Interviewer: The target is the Leptospira UPF0310 protein CH357_10710: MSRYWIVVASKEHSLLGMSQGIVQACHGKKAPLARMKKGDWVLVYSSKEVFGSKIPYRKFTSLGQIEDDSAYSFQMSPDFCAFRRSVKYFPVQETDIFPLIDSLEFIQNKKSWGFPFRFGFLEIGSEDFGLISKRMGLNVQGQNIQIR

The starting design is a minibinder of 75 residues: NEREIAELEQKIFGMEMMLTPFEYRDDLFEELRAIGDDELAAIVEQELEDGAAEREAKERALAELQRQLAEKRAQ

In silico complex, binder last:
């Protein structure tokens, strides 16, 4: 059974990850990515539009499926590397989280709806994924037929 | 040179994501055991314990990559 994950990144980084077919999480750590299996779904939630901004954005900005069997490392500098997964991203539109807050099961305290995103990485259920992906324009019916 | 610029842009992208802060709250240490996810809790605990020196080292690595990119673009 496919699992469903959310990763937090600025919209800027979400789109860069999409253009390059990758996802990086939790400051480049391996362990969160090692839980993901090929065929699992990943949603990227963006609390900011650009890296370093203080202006809230509050949208789901990209969506894809894990395409590789294991995480791999990418060396950015002599002292720092990050782990990544290969992702097949789908054509979708971003969607504001606000209309979804009352319906999402993983958001248990609606007055503190941002709290589940505090670690930049979480697993969600299939119903929540369905609500978000439908608003993003993923045709699960047609995609399920084609993805098979 | 175009390949070198693209490689530097990739490294800069990776470092910027590494420097993106958690949605931090002062009470996160109290919540670590309540997460129910020992691996994620360990990652969060380590990041909360890393000090200014670790963040400064990451910022210095990013700045050096940005300097190299600017140099390559000027060629």
């Amino acid at each position: 059974m496919s699992r469903y994950w959310i990763v937090v990144a600025s919209k800027e980084h979400s789109l860069l990850g999409m253009s390059q077919g990758i996802v990086q999480a939790c400051h480049g750590k391996k362990a969160p990515l090692a839980r993901m299996k090929k065929g699992d779904w990943v949603l990227v939630y963006s609390s900011k539009e650009v890296f370093g901004s203080k202006i809230p954005y509050r949208k789901f900005t990209s969506l894809g499926q894990i395409e590789d069997d294991s995480a791999y490392s990418f060396q950015m500098s002599p002292d720092f590397c990050a782990f990544r997964r290969s992702v097949k991203y789908f054509p979708v539109q971003e969607t504001d989280i606000f209309p979804l807050i009352d319906s999402l099961e993983f958001i248990q305290n609606k007055k503190s709806w941002g709290f589940p995103f505090r670690f930049g990485f979480l697993e969600i259920g299939s119903e929540d994924f369905g609500l978000i992906s439908k608003r993003m324009g993923l045709n699960v019916q047609g995609q399920n037929i084609q993805i098979r | 040179n175009e390949r070198e610029i693209a490689e530097l842009e990739q490294k800069i992208f990776g470092m910027e994501m590494m420097l993106t802060p958690f949605e931090y709250r002062d009470d996160l240490f109290e919540e670590l055991r309540a997460i129910g996810d020992d691996e994620l809790a360990a990652i969060v605990e380590q990041e909360l314990e890393d000090g200014a020196a670790e963040r400064e080292a990451k910022e210095r690595a990013l700045a050096e990559l940005q300097r190299q990119l600017a140099e390559k673009r000027a060629q």

Where do they meet?

Designer: All structures and outcomes here are computed predictions, untested by experiment. The binder's first helix lays Phe13 and Met17 against the target's His13, and Met15 and Met18 against its Met76 and Phe80. Further along, binder Phe22 and Leu28 meet target Phe119. The second helix also covers the target's Phe119 and Phe80.

Interviewer: The first step combines Ile35→Lys and Lys58→Arg in the binder. Ile35 touches target Phe119, and Lys58 touches target Phe80. What is the expected effect on binding?

Designer: It is expected to enhance binding greatly, so both edits enter the best design so far. Lys35 has no steady partner, while Arg58 stays on Phe80, near the target's similarly charged Lys29. Neither explains the gain. It may come from elsewhere: binder Phe22 now reaches target Val8 and Gly120, and binder Tyr24 hydrogen-bonds to the Phe119 backbone. Neither edit can be credited alone.

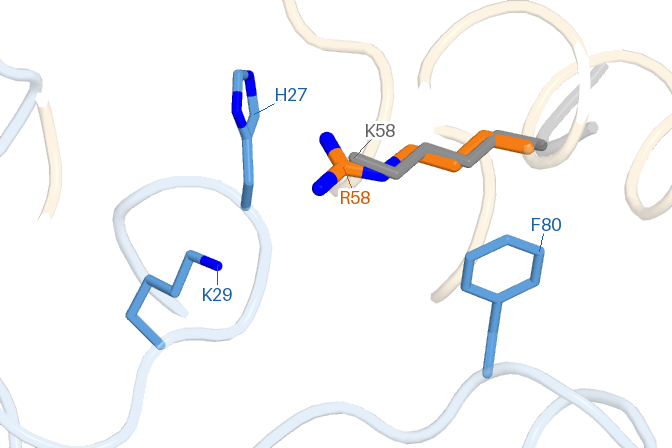
Lys58→Arg, with the old side chain gray, the new one orange, and target His27, Lys29 and Phe80 blue. In every panel, a dashed line is a polar contact in that particular model; the description keeps to bonds found in a majority of the models.

Interviewer: Next come Phe13→Tyr and Glu16→Gln. Phe13 sits against target His13, Leu16, Gly17 and Ile22, while Glu16 hydrogen-bonds to that histidine and touches target Phe51. Does the binder become more or less sticky?

Designer: Much less sticky, the prediction says. Gln16 keeps the hydrogen bond and Tyr13 adds one to the target's Gln24 backbone, but the recent gains at binder Phe22 and Tyr24 disappear. Accommodating the hydroxyl may displace the helix, though the two edits aren't separated.

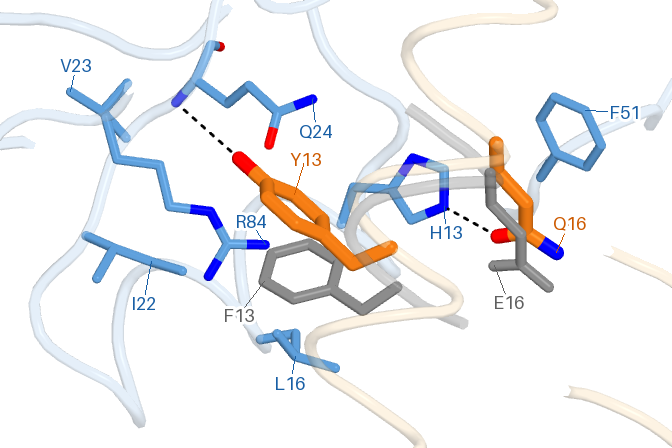
Phe13→Tyr and Glu16→Gln near target His13, Leu16, Ile22, Gln24 and Phe51.

Interviewer: Binder Leu28 rests against target Arg118 and Phe119. Is Leu28→Asp good or bad for binding?

Designer: Very bad, as modelled. Asp28 still touches Phe119 and forms a salt bridge with Arg118, but binder Asp27 loses its own bridge to that arginine. The edit probably just trades one ion pair for another while sacrificing hydrophobic surface.

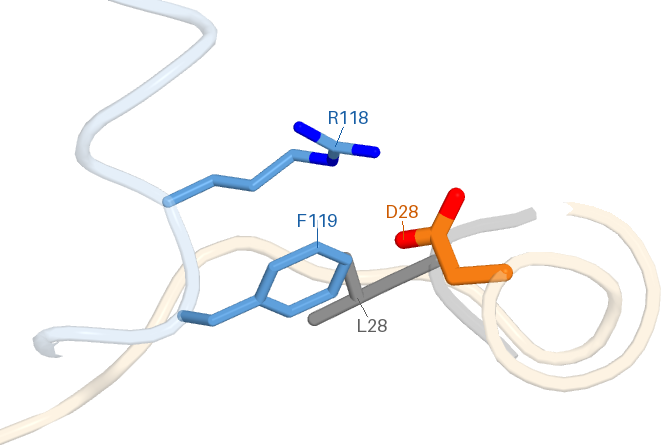
Leu28→Asp beside target Arg118 and Phe119.

Interviewer: Binder Thr20 hydrogen-bonds through its backbone to target His27. Would you keep Thr20→Ile or drop it?

Designer: Either way, predicted binding hardly shifts, so threonine stays. Isoleucine makes the same bond, presumably because a backbone contact depends little on the side chain.

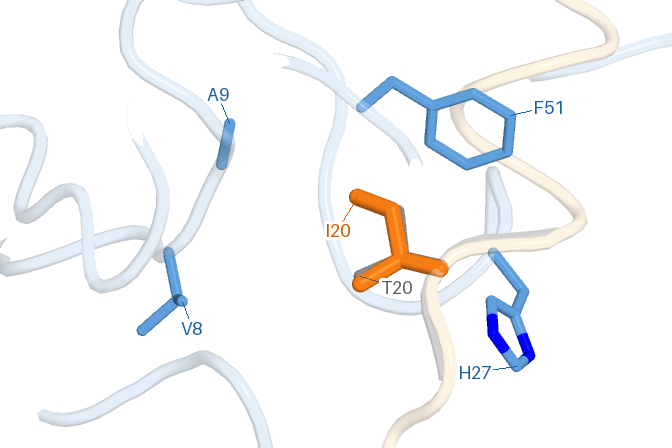
Thr20→Ile with target Val8, Ala9, His27 and Phe51.

Interviewer: Back to binder Glu16, the partner of target His13 and Phe51. Which direction does affinity move with Glu16→Thr?

Designer: Sharply downward in the prediction, and the binder can no longer be placed reliably. Threonine is short, branched and less comfortable in a helix, so it may both miss His13 and unsettle this stretch.

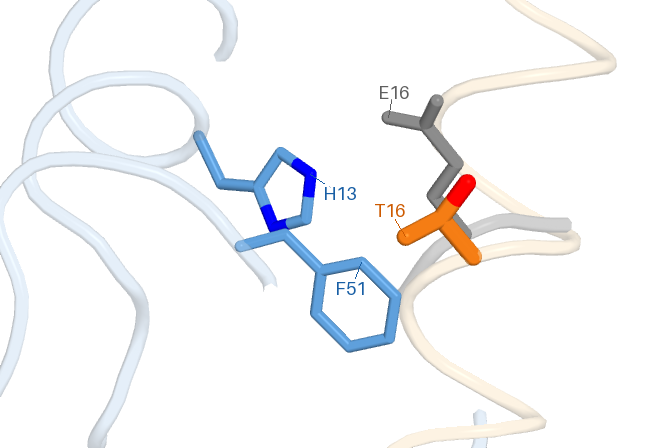
Glu16→Thr with target His13 and Phe51.

Interviewer: This step pairs Phe22→Asn with Leu40→Phe. Phe22 touches the target's Val8, His27, Phe119 and Gly120, and Leu40, on the second helix, touches its Arg35, Phe119 and Phe121. What effect is expected?

Designer: Binding is expected to diminish greatly. Asn22 finds no lasting contact, the binder shifts, and Phe40 lands on target Phe115 and Arg118. Losing a well-surrounded aromatic ring is a plausible cause, although the added bulk at 40 could contribute.

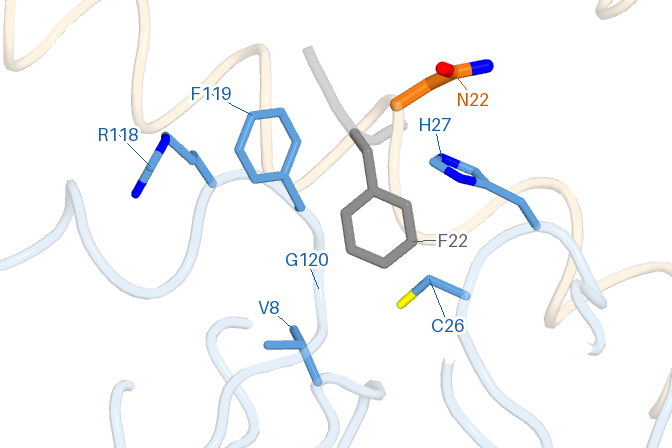
Phe22→Asn with target Val8, His27, Phe119 and Gly120.

Interviewer: Now Glu16→Ser with Met17→Asn. Both old residues meet target His13, and Met17 also lies against target Gln24. Does stickiness change?

Designer: The binder is predicted to be far less sticky. No dependable bound arrangement emerges, so I can only infer that these short polar side chains fail to fill the space around His13.

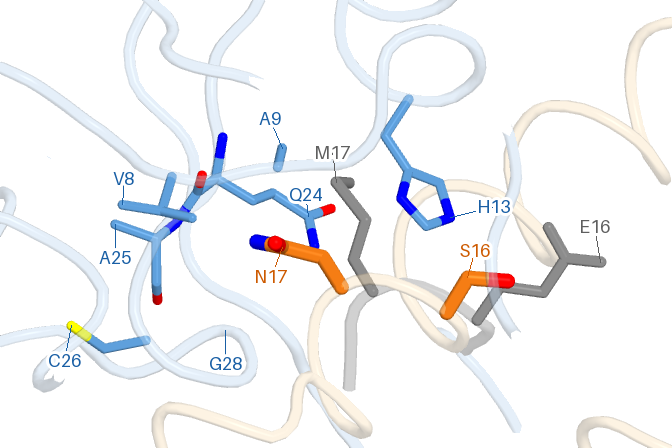
Met17→Asn and Glu16→Ser with target Ala9, His13 and Gln24.

Interviewer: On the second helix, Glu54 and Ala57 both touch target Phe80. Good or bad for binding: Glu54→Asp with Ala57→Leu?

Designer: Bad, by a large computed margin. Both replacements still touch Phe80, but binder Leu19 leaves target Phe51, and binder Phe22 leaves target Val8 and Gly120. A changed fit around Phe80 may disturb the first helix, though either edit could be responsible.

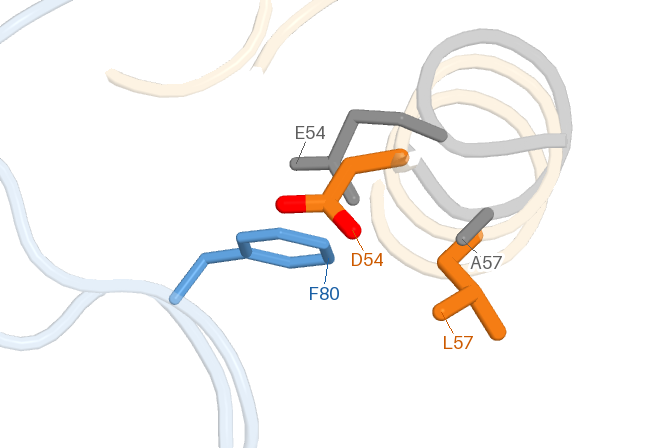
Glu54→Asp and Ala57→Leu beside target Phe80.

Interviewer: Binder Met18 contacts target His27, Met76 and Phe80, and its neighbour Leu19 contacts target Phe51. Would you keep or drop Met18→Thr with Leu19→Ser?

Designer: Drop the pair, since predicted binding suffers badly. The binder's position becomes uncertain. These target surfaces are largely hydrophobic, and small hydroxyl-bearing residues probably cover them poorly. I can't say which loss matters more.

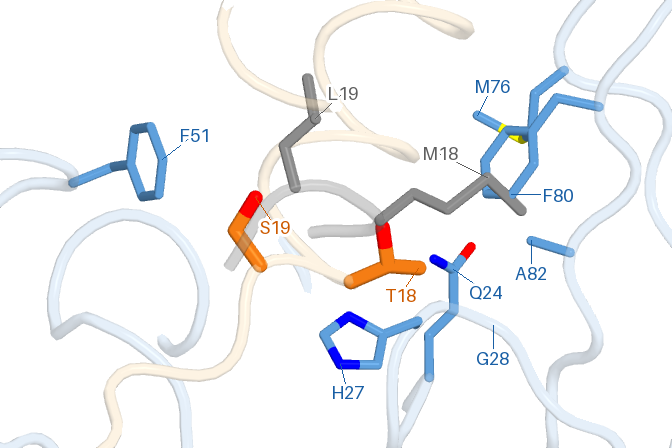
Met18→Thr and Leu19→Ser with target His27, Phe51, Met76 and Phe80.

Interviewer: Phe13→Tyr now comes with Leu28→Ala. The old residues touch the target's His13 patch and its Arg118 and Phe119, respectively. Which way does affinity go?

Designer: Steeply downward, as computed. Tyr13 reaches target Arg84, while Ala28 retains Phe119 but loses Arg118. As with aspartate, shortening position 28 may cost useful packing, but the tyrosine could share the blame.

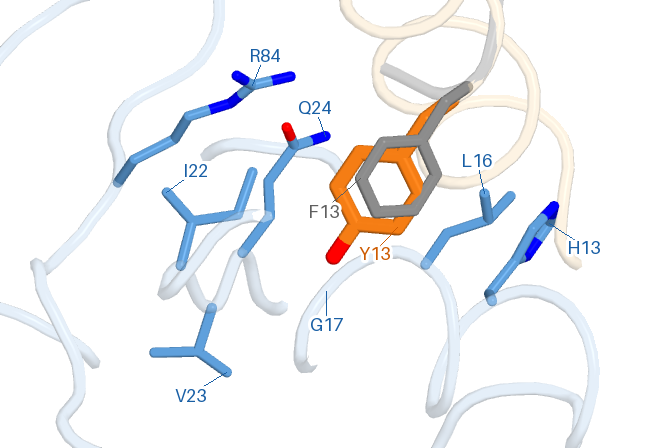
Phe13→Tyr among target His13, Leu16, Ile22 and Arg84.

Interviewer: What should we expect from Glu54→Trp alone, where the glutamate lies against target Phe80?

Designer: Binding is expected to weaken considerably. Tryptophan also touches Phe80, and binder Glu47 loses a salt bridge with target Lys29. Those contacts don't readily explain so large a fall.

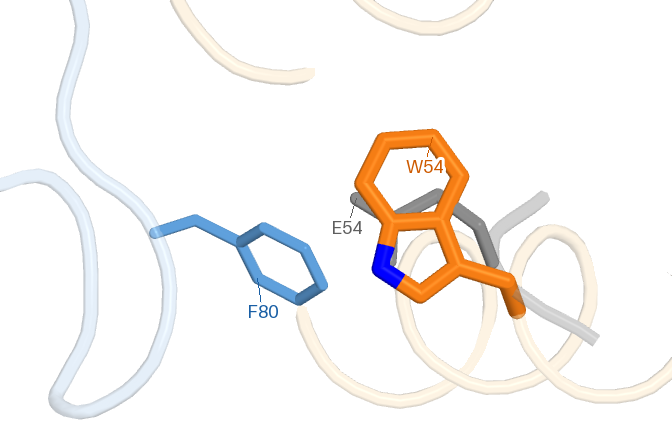
Glu54→Trp beside target Phe80.

Interviewer: And Met17→Ser, replacing the methionine against target His13 and Gln24? Stickier or less sticky?

Designer: Much less sticky in the prediction, with no trustworthy placement on the target. This step isolates position 17 and agrees with the earlier asparagine variant, suggesting that methionine's long, flexible, nonpolar side chain acts as an anchor.

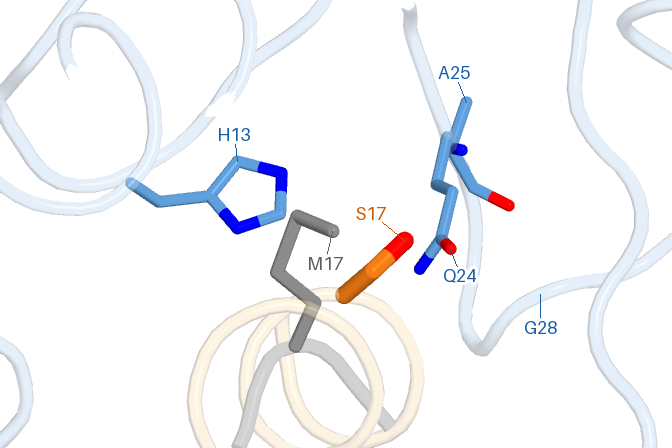
Met17→Ser with target His13, Gln24, Ala25 and Gly28.

Interviewer: Binder Leu40 touches target Arg35, Phe119 and Phe121. Is Leu40→Arg good or bad?

Designer: Good. Predicted binding improves, and this becomes the best design so far. The binder settles differently, with Arg40 against target Asn109 and Phe115. Binder Met17, Thr20 and Pro21 gain contacts with target Ala9, Val8 and Cys26, respectively. Arginine may be unwelcome near the positive Arg35, while its long side chain can lie along Phe115. Movement alone seems insufficient, since the Phe40 variant also shifts.

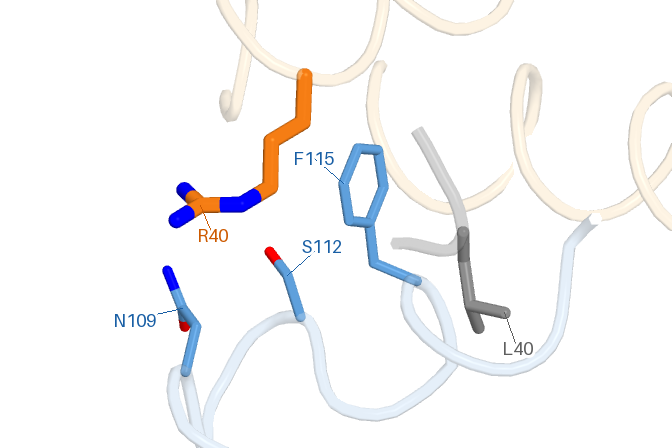
Leu40→Arg with target Asn109, Ser112 and Phe115, the old binder overlaid on the new pose.

Interviewer: In that arrangement, binder Arg25 touches target Arg118 and Phe119 and hydrogen-bonds to the Arg118 backbone. Keep or drop Arg25→Pro?

Designer: Drop it, as modelled binding suffers heavily. Pro25 holds no steady contact, and binder Pro21 loses target Cys26 and Phe119. Proline can't replace arginine's hydrogen bond, and it probably distorts the helix too.

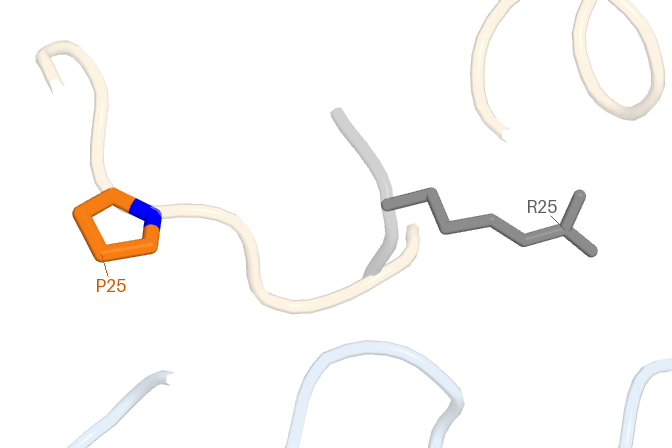
Arg25→Pro, the old binder overlaid on the new pose.

Interviewer: Take Phe13→Tyr with Arg40→Leu. Phe13 now touches the target's His13, Leu16 and Ile22, and Arg40 its Asn109 and Phe115. Where does affinity move?

Designer: Far downward, by prediction. The binder shifts, Leu40 returns to its former partners, and Tyr13 again reaches target Arg84. Undoing the arginine likely explains part of the loss. Every variant with Tyr13 has fared poorly, though always alongside another edit.

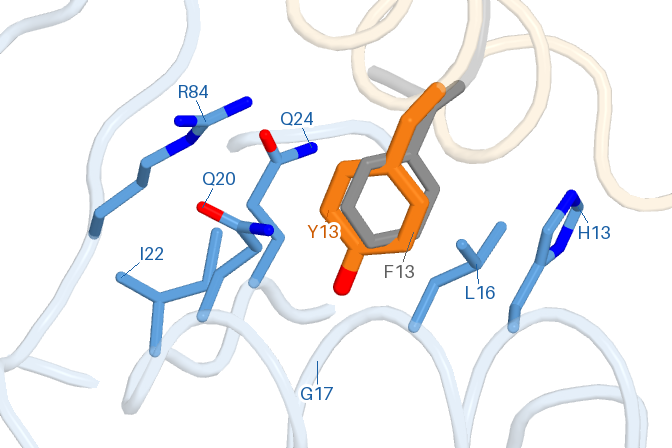
Phe13→Tyr with target His13, Leu16, Gly17, Ile22 and Arg84.

Interviewer: Binder Lys11 lies on target Phe74 and Met76, and binder Leu32 on target Ser112. What is the expected effect of Lys11→Phe with Leu32→Phe?

Designer: Essentially none is expected, so neither is carried forward. Phe11 keeps the same partners and Phe32 adds target Phe115, while binder Leu28 loses target Arg118 and binder Tyr24 loses packing against target Gly114. Gains and losses may cancel.

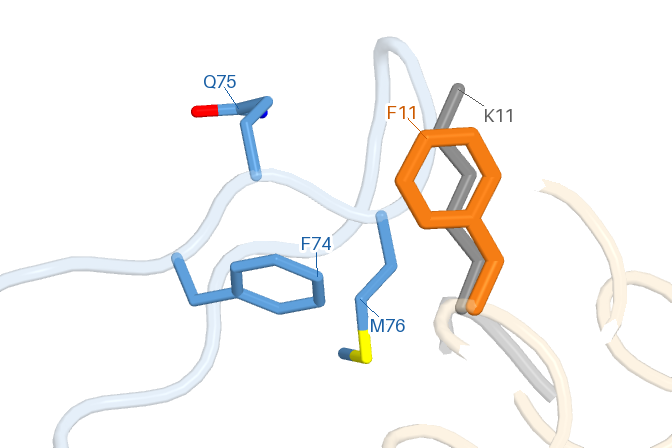
Lys11→Phe with target Phe74, Gln75 and Met76.

Interviewer: Consider Glu16→His with Glu23→His. Glu16 meets target His13 and Phe51. Glu23 also touches Phe51, forms a salt bridge with target Lys48 and hydrogen-bonds to the target's Gly52 backbone. Is the binder more or less sticky?

Designer: About equally sticky, as predicted, and both glutamates stay. His16 preserves the hydrogen bond to His13, while His23 keeps only Phe51. This suggests that position 16 needs reach and hydrogen bonding more than charge, and that the bridge at 23 is dispensable in this pairing.

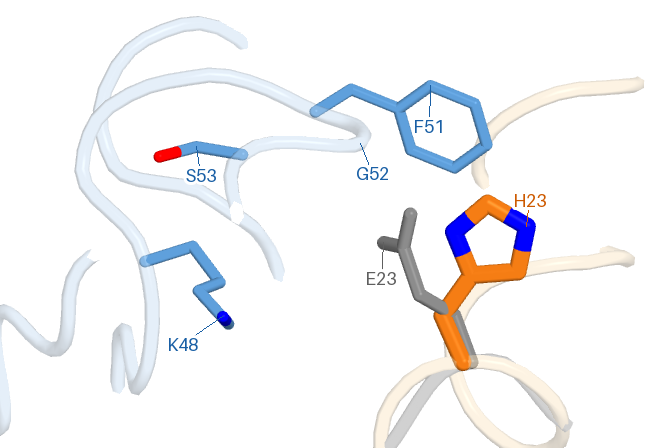
Glu23→His near target Lys48, Phe51, Gly52 and Ser53.

Interviewer: Would you keep or drop Lys11→Phe by itself, replacing the lysine on target Phe74 and Met76?

Designer: Either way, computed binding stays about level, so lysine remains. The ring touches the same two residues, and lysine's hydrocarbon stem probably already supplies enough packing.

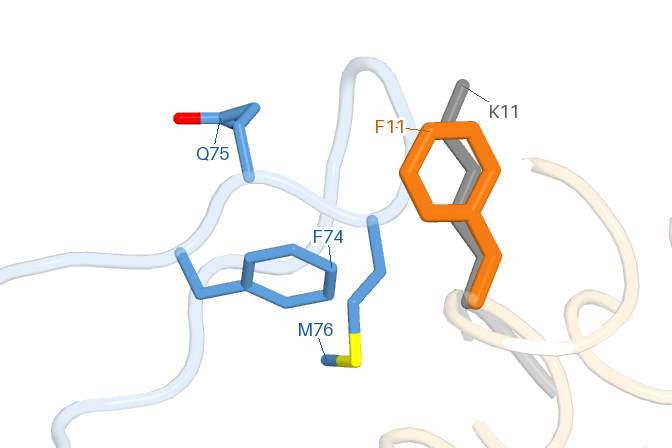
Lys11→Phe beside target Phe74, Gln75 and Met76.

Interviewer: Which design comes out best overall?

Designer: The one carrying Ile35→Lys, Leu40→Arg and Lys58→Arg, which is predicted to bind far better than the start and has a confidently modelled interface. In it, binder Lys35 and Arg58 hydrogen-bond to the backbones of target Lys111 and His27, respectively. Its sequence is: NEREIAELEQKIFGMEMMLTPFEYRDDLFEELRAKGDDERAAIVEQELEDGAAEREARERALAELQRQLAEKRAQ

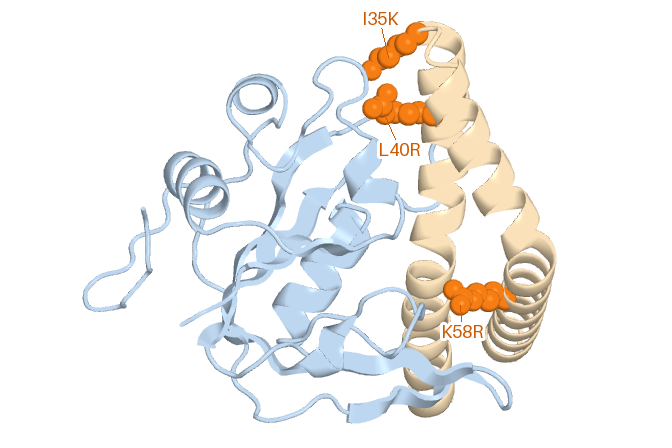
The whole final complex, with the target pale blue, the binder pale orange, and the side chains changed from the start as orange spheres.

Interviewer: So what does this target want from a binder?

Designer: The predictions favor a substantial hydrophobic face on the first helix: Phe13 and Met17 around target His13, Met15 and Met18 on target Met76 and Phe80, and Leu19 on target Phe51. Among these, the evidence is most direct for Met17. Binder position 16 seems to need a hydrogen-bonding side chain that reaches His13, such as glutamate or histidine.

Around the target's Phe115, Arg118 and Phe119, they favor binder Arg25, a nonpolar Leu28 and a long, positive Arg40. Lys35 and Arg58 are favored as a pair, with Glu54 and Ala57 left in place against target Phe80. Binder positions 11, 20, 23 and 32 tolerate the replacements tried.

They argue against short polar residues at binder positions 16 to 19, proline at 25, aspartate at 28 and tryptophan at 54, and less certainly against tyrosine at 13 and asparagine at 22. A new salt bridge or larger ring is best judged by what happens across the whole predicted interface.